The starting design is an antibody Fv that sits against the glyoxalase/bleomycin resistance protein/dioxygenase of Allomeiothermus silvanus, with its long CDR-H3 lying across the target's strands and other CDRs meeting the loops around them. Every structure described here is a prediction, and every outcome comes from scoring the modelled interface, with nothing measured.

Target sequence: MNKYLSRVSLYTPDLEPALEFYRSLGLEPRRELPARKGHRAVELGFSGSPGQASSEAACLILHDDPRRQFTDLEIEVEDVRELYKTLKLNPAILWLELPGEGADGWQATLRGPDGNVLHIHSS

Starting design: VH: QVQLQESGPGLVKPSETLSVTCTVSGGSSRFLNYEWGWIRQPPGKGLEWIGSIGPNGVTFYNPSLKSRVTISVDTSKNQFSLKLSSVTAADTAVYYCARAMRESEGFFLGEIYVYFDHWGQGTLVTVSS VL: DIQMTQSPSTLSASVGDSVTITCRASQSIDDYFAWYQQKPGKAPKLLIYKASSLESGVPSRFSGSGSGTEFTLTISSLQPDDFATYYCQQDYDVTFTFGQGTKLEIK

Backbone model:
Amino acid sequence: MNKYLSRVSLYTPDLEPALEFYRSLGLEPRRELPARKGHRAVELGFSGSPGQASSEAACLILHDDPRRQFTDLEIEVEDVRELYKTLKLNPAILWLELPGEGADGWQATLRGPDGNVLHIHSS
Amino acid sequence: QVQLQESGPGLVKPSETLSVTCTVSGGSSRFLNYEWGWIRQPPGKGLEWIGSIGPNGVTFYNPSLKSRVTISVDTSKNQFSLKLSSVTAADTAVYYCARAMRESEGFFLGEIYVYFDHWGQGTLVTVSS
Amino acid sequence: DIQMTQSPSTLSASVGDSVTITCRASQSIDDYFAWYQQKPGKAPKLLIYKASSLESGVPSRFSGSGSGTEFTLTISSLQPDDFATYYCQQDYDVTFTFGQGTKLEIK
């Protein structure tokens, strides 16, 4: 069974200099997400990787929304519903979206004890 | 249930600094999961948001007040505080502290909604010579 | 700065009536919008968030609607406990604005 990170967001107050920095590390802009309230978000990833894993590799979402000075993490897990049963009594967790079935399987969203947001999925 | 209680000076002289502290008890005590706000209400008038402090100490202030406002948090005491400098009679109001839910949509980088779901009782602060 | 204008300023009604209060934003704010109730000498209480979502514990006779620039709070079958002042609030970006309030009085 594979568990892995799929997306990570990072806040920056100044998008263009930050884009230059991450390009210097080899992260190429792939697309810009639709703007919200004038705030931008750009997906970065490694391109041209040998083999099949490039489309499955984690990507970085760089954004300038000052209301989101925390991290969104997206992970794949074996079973969202079983993980929820383990976690639901933990008072340090704020559930933003309870487990639900979508087109691609089960998903849930929580804010952890450090204030970061975790999106969990299972197929 | 979470409870919020304001503690303030009651009376402040013009040109001085108004200081109010909110003590948070009960419920979830994790300051990093919520946004914490100050709202005031002059006698007989409406509500005015002063500012908020969110996760990791990020502050947002009402533009009309921002040059005079400081909001801070002391997580070890479960308290957050408001300081308003250079006060005048126009700053006479009931000062409320409130907790804001920060609701995110259930998808990556979803919309964030912020609404004040718990409030303190309020404390009157009068600015008078 | 986003201005929130409520109407009417004062509304008189009887127990059992249905009433509607409106709030207009000076620009489109999508559904970043909430309603609060305040009784004399008390703190405000959250009723509606995301324009139409009912807060837990709020009676179902309260409902909210609207998007963009125009929002409504409807209270069906008024009860004695509903006579209060109502405030709208926008949470569109990093700053918040309240409307000036609507006082609902017993006729």
């Amino acid at each position: 069974m594979n568990k892995y990170l799929s997306r990570v967001s990072l806040y920056t107050p100044d998008l263009e200099p930050a884009l230059e920095f991450y390009r210097s590390l080899g992260l190429e802009p792939r697309r810009e997400l639709p703007a919200r309230k004038g705030h931008r978000a750009v997906e970065l990833g490694f391109s041209g990787s040998p083999g099949q894993a490039s489309s499955e590799a984690a990507c970085l979402i760089l954004h300038d929304d000052p209301r989101r000075q925390f991290t969104d993490l997206e992970i794949e897990v074996e079973d969202v519903r079983e993980l929820y049963k383990t976690l639901k009594l933990n008072p340090a967790i704020l559930w933003l979206e309870l487990p639900g079935e979508g087109a691609d399987g089960w998903q849930a969203t929580l804010r952890g004890p450090d204030g970061n947001v975790l999106h969990i999925h299972s197929s | 249930q979470v409870q919020l209680q304001e503690s303030g000076p009651g009376l402040v002289k013009p040109s001085e600094t108004l200081s109010v502290t909110c003590t948070v008890s009960g419920g979830s005590s994790r300051f990093l999961n919520y946004e914490w706000g100050w709202i005031r209400q002059p006698p007989g008038k409406g509500l005015e948001w002063i500012g908020s402090i969110g996760p990791n100490g990020v502050t947002f202030y009402n533009p009309s007040l921002k040059s005079r406002v400081t909001i801070s948090v002391d997580t070890s005491k479960n308290q957050f505080s408001l300081k308003l400098s250079s006060v005048t009679a126009a700053d006479t109001a009931v000062y409320y502290c409130a907790r804001a839910m920060r609701e995110s949509e259930g998808f990556f980088l979803g919309e964030i909604y912020v609404y004040f779901d718990h409030w303190g009782q309020g404390t009157l602060v009068t600015v008078s010579s | 700065d986003i201005q929130m204008t409520q109407s009417p300023s004062t509304l008189s009604a009887s127990v059992g009536d249905s009433v509607t209060i409106t709030c207009r934003a000076s620009q489109s704010i999508d559904d970043y919008f909430a309603w609060y109730q305040q009784k004399p000498g008390k703190a405000p209480k959250l009723l509606i968030y995301k324009a139409s979502s009912l807060e837990s514990g709020v009676p179902s006779r309260f409902s909210g609607s609207g998007s963009g620039t125009e929002f409504t709070l409807t209270i069906s079958s008024l009860q004695p406990d509903d006579f209060a002042t109502y405030y709208c609030q926008q949470d569109y970006d990093v700053t918040f604005t309240f409307g000036q309030g609507t006082k609902l009085e017993i006729k």

Binder residues are marked HC for the heavy chain or LC for the light chain, and unmarked residues belong to the target. Numbering runs sequentially along each chain and follows no antibody scheme.

In CDR-H3, HC F108 lies on a strand surface formed by R7, V8, S9, I61, D72, L73, E74 and H119. The backbone of HC L109 hydrogen bonds to R36 and D72, and HC E111 forms a salt bridge with R36. Both chains gather around the target loop from P66 to F70, especially R67. CDR-H1 meets A92, L94 and R111, while LC Y32 and LC Y92 rest against K37.

What happens when HC N33K puts a lysine in CDR-H1? The mutant scores below the starting design. The asparagine hydrogen bonds to the backbone of A92 and lies against R111, whereas the lysine gives up both and touches L96. HC R30 also loses A92, and HC G106 loses its backbone bond to E97. A positive charge probably sits poorly beside R111.

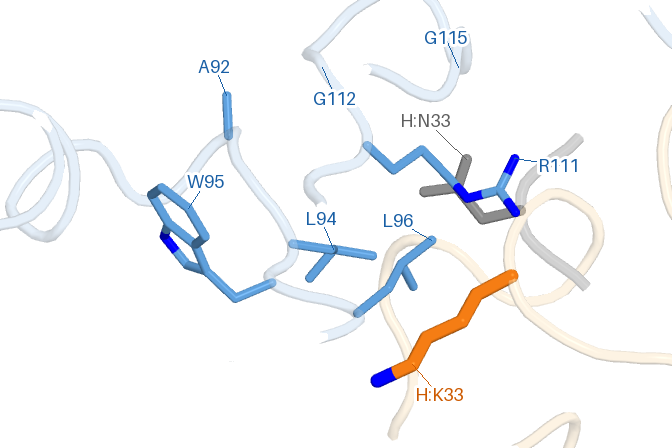
HC N33K is shown near A92, L96 and R111, with the old side chain gray, the new one orange and target residues blue. Dashes in these pictures mark polar contacts in a single prediction; the description keeps to bonds found in a majority of the models.

How does an aromatic ring fare at the same position, in HC N33F? It ranks about level with the start, which remains the running best. The phenylalanine spreads over A92, I93, L94, R111, G112 and P113, but the hydrogen bond to A92 goes, as do the contacts of HC F108 with V8 and HC I112 with R67. The gains and losses may simply cancel.

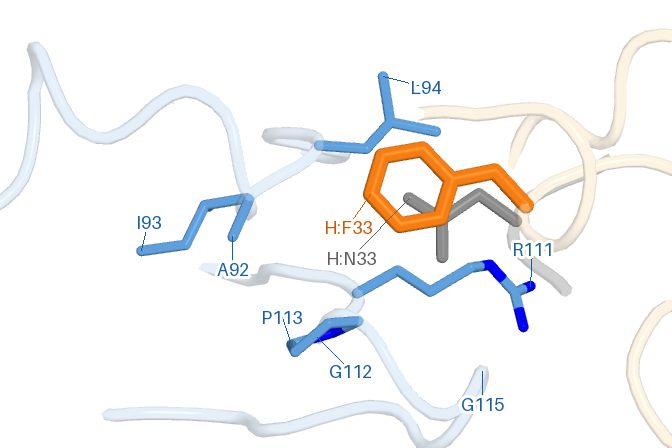
HC N33F is shown with A92, I93, L94, R111 and P113.

Does one extra carbon matter in CDR-H2, with HC V58L? Predicted affinity falls. Valine rests against Q69, while the longer leucine hardly reaches it. CDR-H3 also loses hydrogen bonds to R67 and R36, which suggests that accommodating leucine shifts the binder.

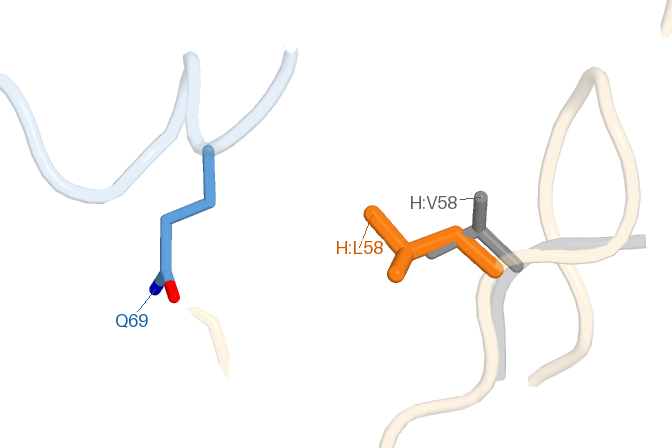
HC V58L is shown beside Q69, with the old binder laid onto the new pose.

What about adding charges to CDR-H3 with HC G110E/V114R? This mutant ranks lower and has no reliably predicted placement on the target. Beforehand, the backbone of HC G110 bonds to R68, and HC V114 touches R67. Losing glycine's flexibility or setting an arginine beside R67 could each be costly, but the pair does not separate them.

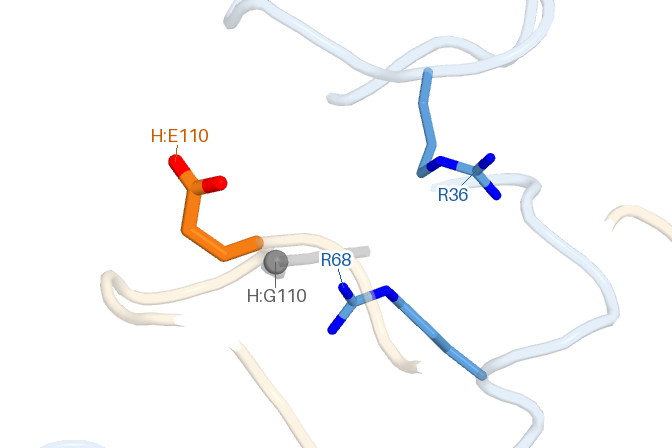
HC G110E is shown with R36 and R68.

How do the more polar side chains of HC F60Y/L109H compare? Together they are expected to hurt binding. HC F60 originally covers P66 and R67, and HC L109 fits against I61, R68 and D72. The mutant's pose is too uncertain to read new contacts from, so disturbed nonpolar packing is only a possible cause, at either site.

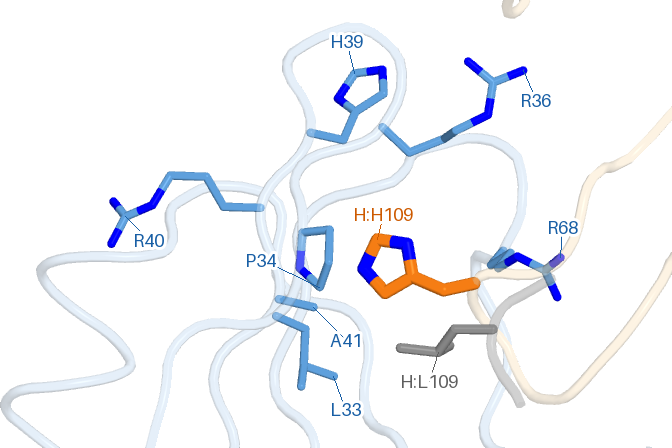
HC L109H is shown with R36, H39, A41 and R68.

What does a single added hydroxyl do, in LC F96Y? The result is inferior by the score, with no dependable pose. The phenylalanine is part of the group enclosing R67, where a hydroxyl might find neither room nor a hydrogen bond partner.

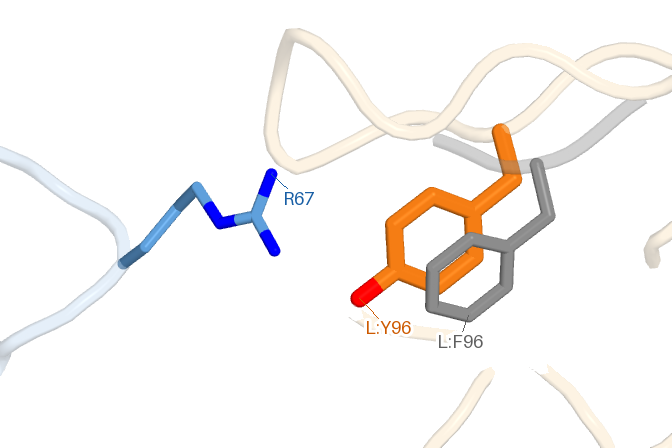
LC F96Y is shown beside R67.

Suppose a small CDR-H3 residue becomes a large one, as in HC S104F? The score is essentially unchanged, and the edit is not kept. Serine only grazes R68 and L96, whereas phenylalanine reaches the nonpolar patch of F70, L96 and V117. Other contacts rearrange, with HC L109 losing its packing against R68 and HC E111 its packing against R36. The ring may fill the patch at its neighbours' expense.

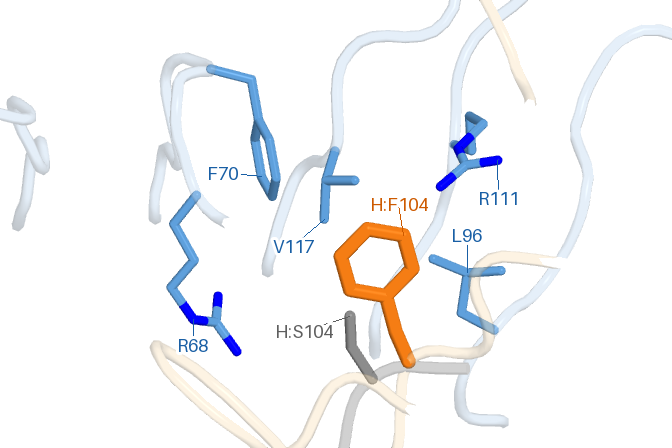
HC S104F is shown with F70, L96 and V117.

How does the tip of CDR-H3 respond to HC F108R/L109T? The mutant scores below the running best and cannot be placed with confidence. The original pair covers the strand surface around I61 and D72. Although D72 and E74 might seem to invite an arginine, this surface plausibly prefers a flat ring and a nonpolar neighbour. Neither edit is tested alone.

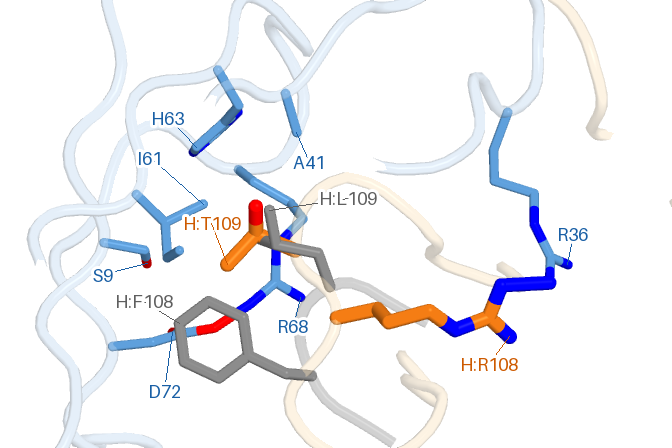
HC F108R/L109T is shown with S9, R36, I61 and D72.

What follows from exchanging a ring for a branched side chain in HC F60V? Predicted affinity drops, and the binding pose becomes uncertain. Valine is still nonpolar, but is probably too short to cover P66 and R67 as phenylalanine does.

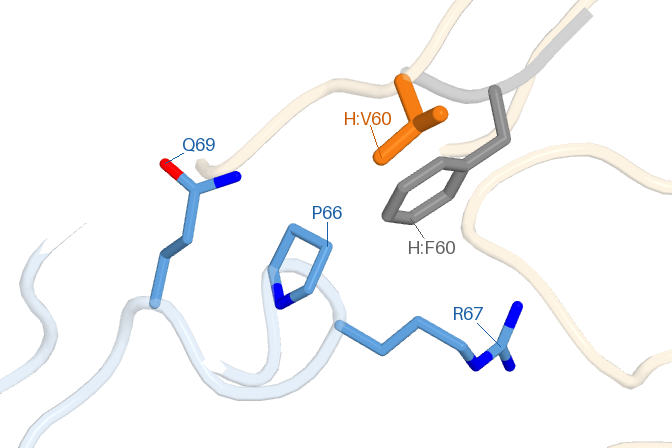
HC F60V is shown with P66, R67 and Q69.

Where does LC D93Y land, given that the aspartate lies near the like charge of D65? It ranks lower. The aspartate hydrogen bonds to H39 and, through its backbone, to R67, while the tyrosine merely brushes R67. Backbone bonds around K37 rearrange, and HC G106 loses E97. Removing a possible repulsion apparently does not repay those losses.

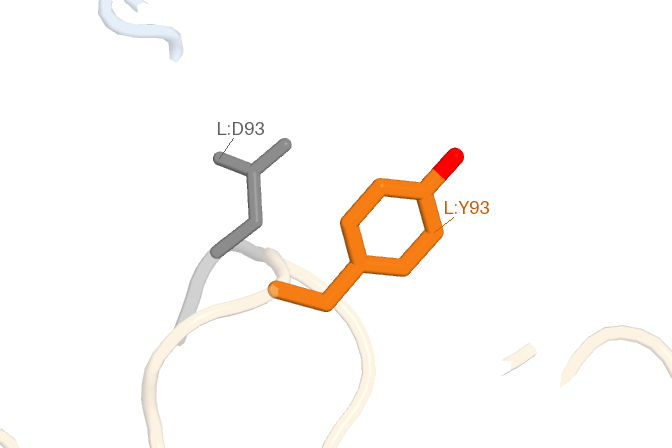
LC D93Y is shown with the old binder laid onto the new pose and no target residue close enough to draw.

And an aliphatic side chain in CDR-H1, with HC N33L? This mutant scores above the start and becomes the running best. Leucine gives up the bond to A92 but settles against I93, L94, R111 and P113, and its backbone bonds to R111. HC R30 gains a bond to the backbone of I93, although bonds to Q69 and R67 are lost elsewhere. Taken with lysine and phenylalanine, this suggests that the site suits an uncharged, nonpolar side chain of moderate size.

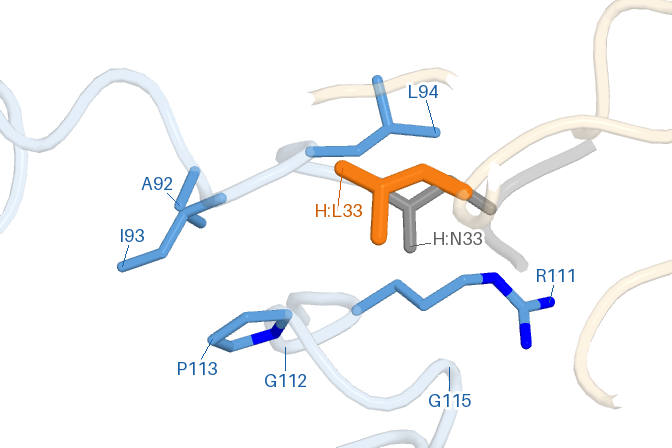
HC N33L is shown with I93, L94, R111 and P113.

With that leucine carried forward, what does HC S104V/E105G do? Predicted affinity rises, and both edits join the running best. Valine touches L96, as serine does in this background. The glutamate scarcely meets R36 and E97, and the glycine scarcely meets H119, so local contacts explain little. Elsewhere, hydrogen bonds form from HC N56 to Q69, HC R102 to R67 and HC L109 to D72, while HC L33 loses I93 and L94. The loop may seat more comfortably, though this mutant cannot assign credit to either edit.

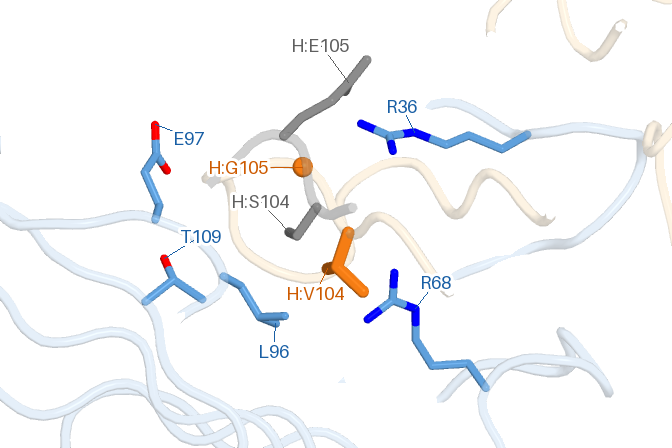
HC S104V/E105G is shown with R36, R68, L96 and E97.

What if a glycine in the same loop acquires a side chain, through HC G110L? The edit is expected to hurt. Leucine reaches F70 and H119, but the glycine's backbone bonds to R36 and R68 disappear. HC L109 also loses its bond to D72, and HC F108 loses E74. The loop's shape probably depends on glycine here, which would also fit the earlier mutant containing HC G110E.

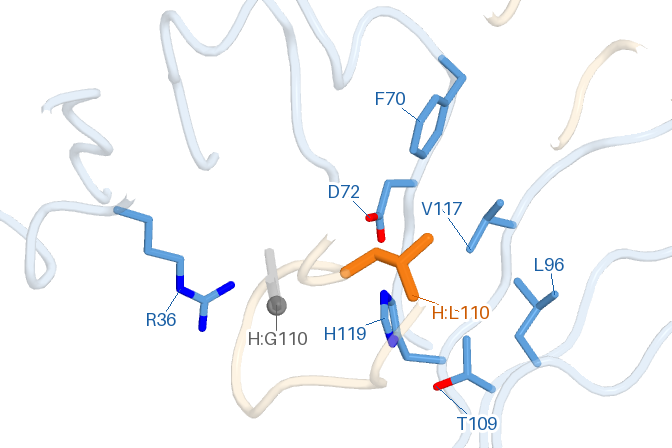
HC G110L is shown with R36, F70, D72 and H119.

Does moving a methyl branch make a difference, in HC I112L? The mutant is superior by the score and takes over as the running best. Leucine keeps isoleucine's contacts with R67, R68 and F70 and adds a backbone bond to K37. HC V104 now reaches F70, HC L32 meets D114, and the backbone of HC R102 bonds to R111, though the light chain loses bonds to K37 and H39. Branching farther from the backbone may let the loop settle more closely.

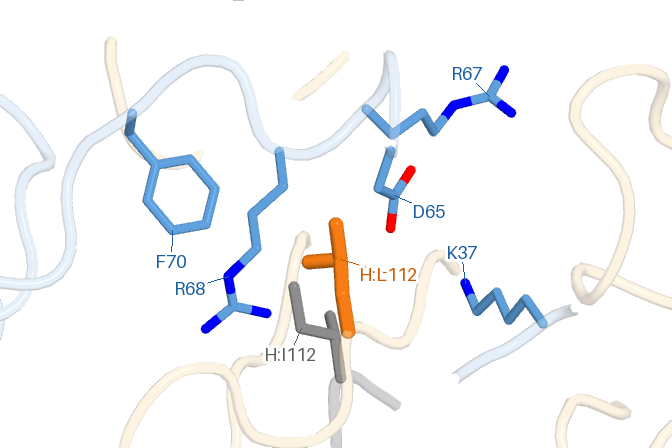
HC I112L is shown with K37, R67, R68 and F70.

What comes of restoring a serine with HC V104S? The mutant ranks far lower, so valine stays. Valine lies against F70, L96 and V117, while serine only skims R68 and L96. This isolates the valine's importance in the present background, probably as a cover for that nonpolar patch. Phenylalanine reaches the same patch in the starting design without a gain, so size or the surrounding edits seem to matter too.

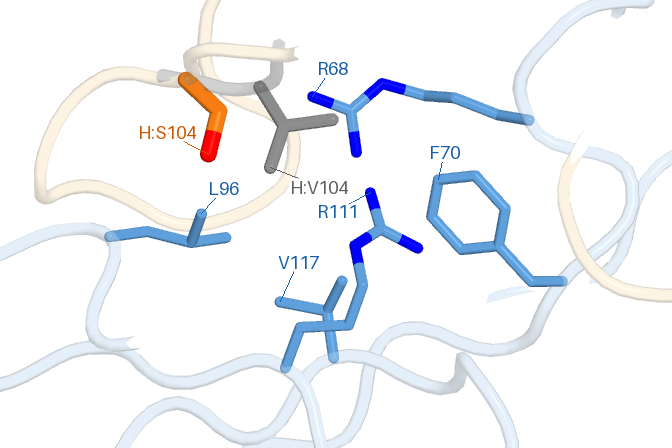
HC V104S is shown with R68, F70, L96 and V117.

The best design overall carries HC N33L/S104V/E105G/I112L. It scores far above the start, and its interface is predicted with confidence.

Final design: VH: QVQLQESGPGLVKPSETLSVTCTVSGGSSRFLLYEWGWIRQPPGKGLEWIGSIGPNGVTFYNPSLKSRVTISVDTSKNQFSLKLSSVTAADTAVYYCARAMREVGGFFLGELYVYFDHWGQGTLVTVSS VL: DIQMTQSPSTLSASVGDSVTITCRASQSIDDYFAWYQQKPGKAPKLLIYKASSLESGVPSRFSGSGSGTEFTLTISSLQPDDFATYYCQQDYDVTFTFGQGTKLEIK

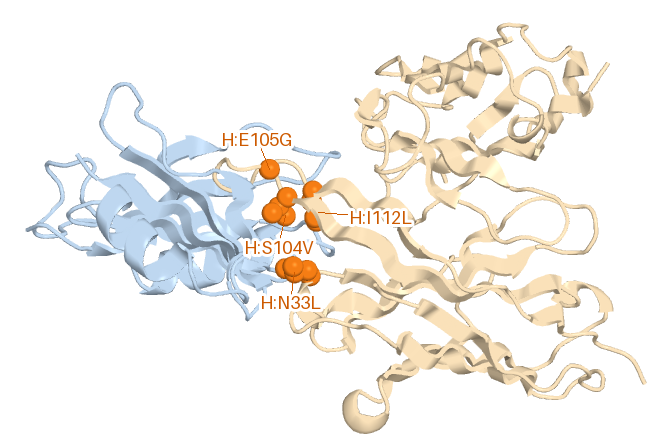
The whole final complex is shown with the target pale blue, the binder pale orange and the side chains that differ from the start as orange spheres.

Against this target, the predictions favor an interface carried by CDR-H3. It has aromatic HC F108 and nonpolar HC L109 on the strands, glycine at HC 110, and HC E111 paired with R36. They also favor a compact valine at HC 104 against F70, L96 and V117, leucine at HC 112 against R67, R68 and F70, and leucine at HC 33 beside R111. HC G105 accompanies these, though its own contribution is untested.

Around P66, R67 and Q69, the predictions favor keeping HC V58, HC F60, LC D93 and LC F96. They disfavor lysine beside R111, serine at HC 104, bulk at HC 110, and the charged or polar combinations tried in CDR-H3. Larger rings at HC 33 and HC 104 add contact without improving the score, so the modelled preference is for modest nonpolar side chains that fit while preserving the backbone hydrogen bonds at the tip of CDR-H3.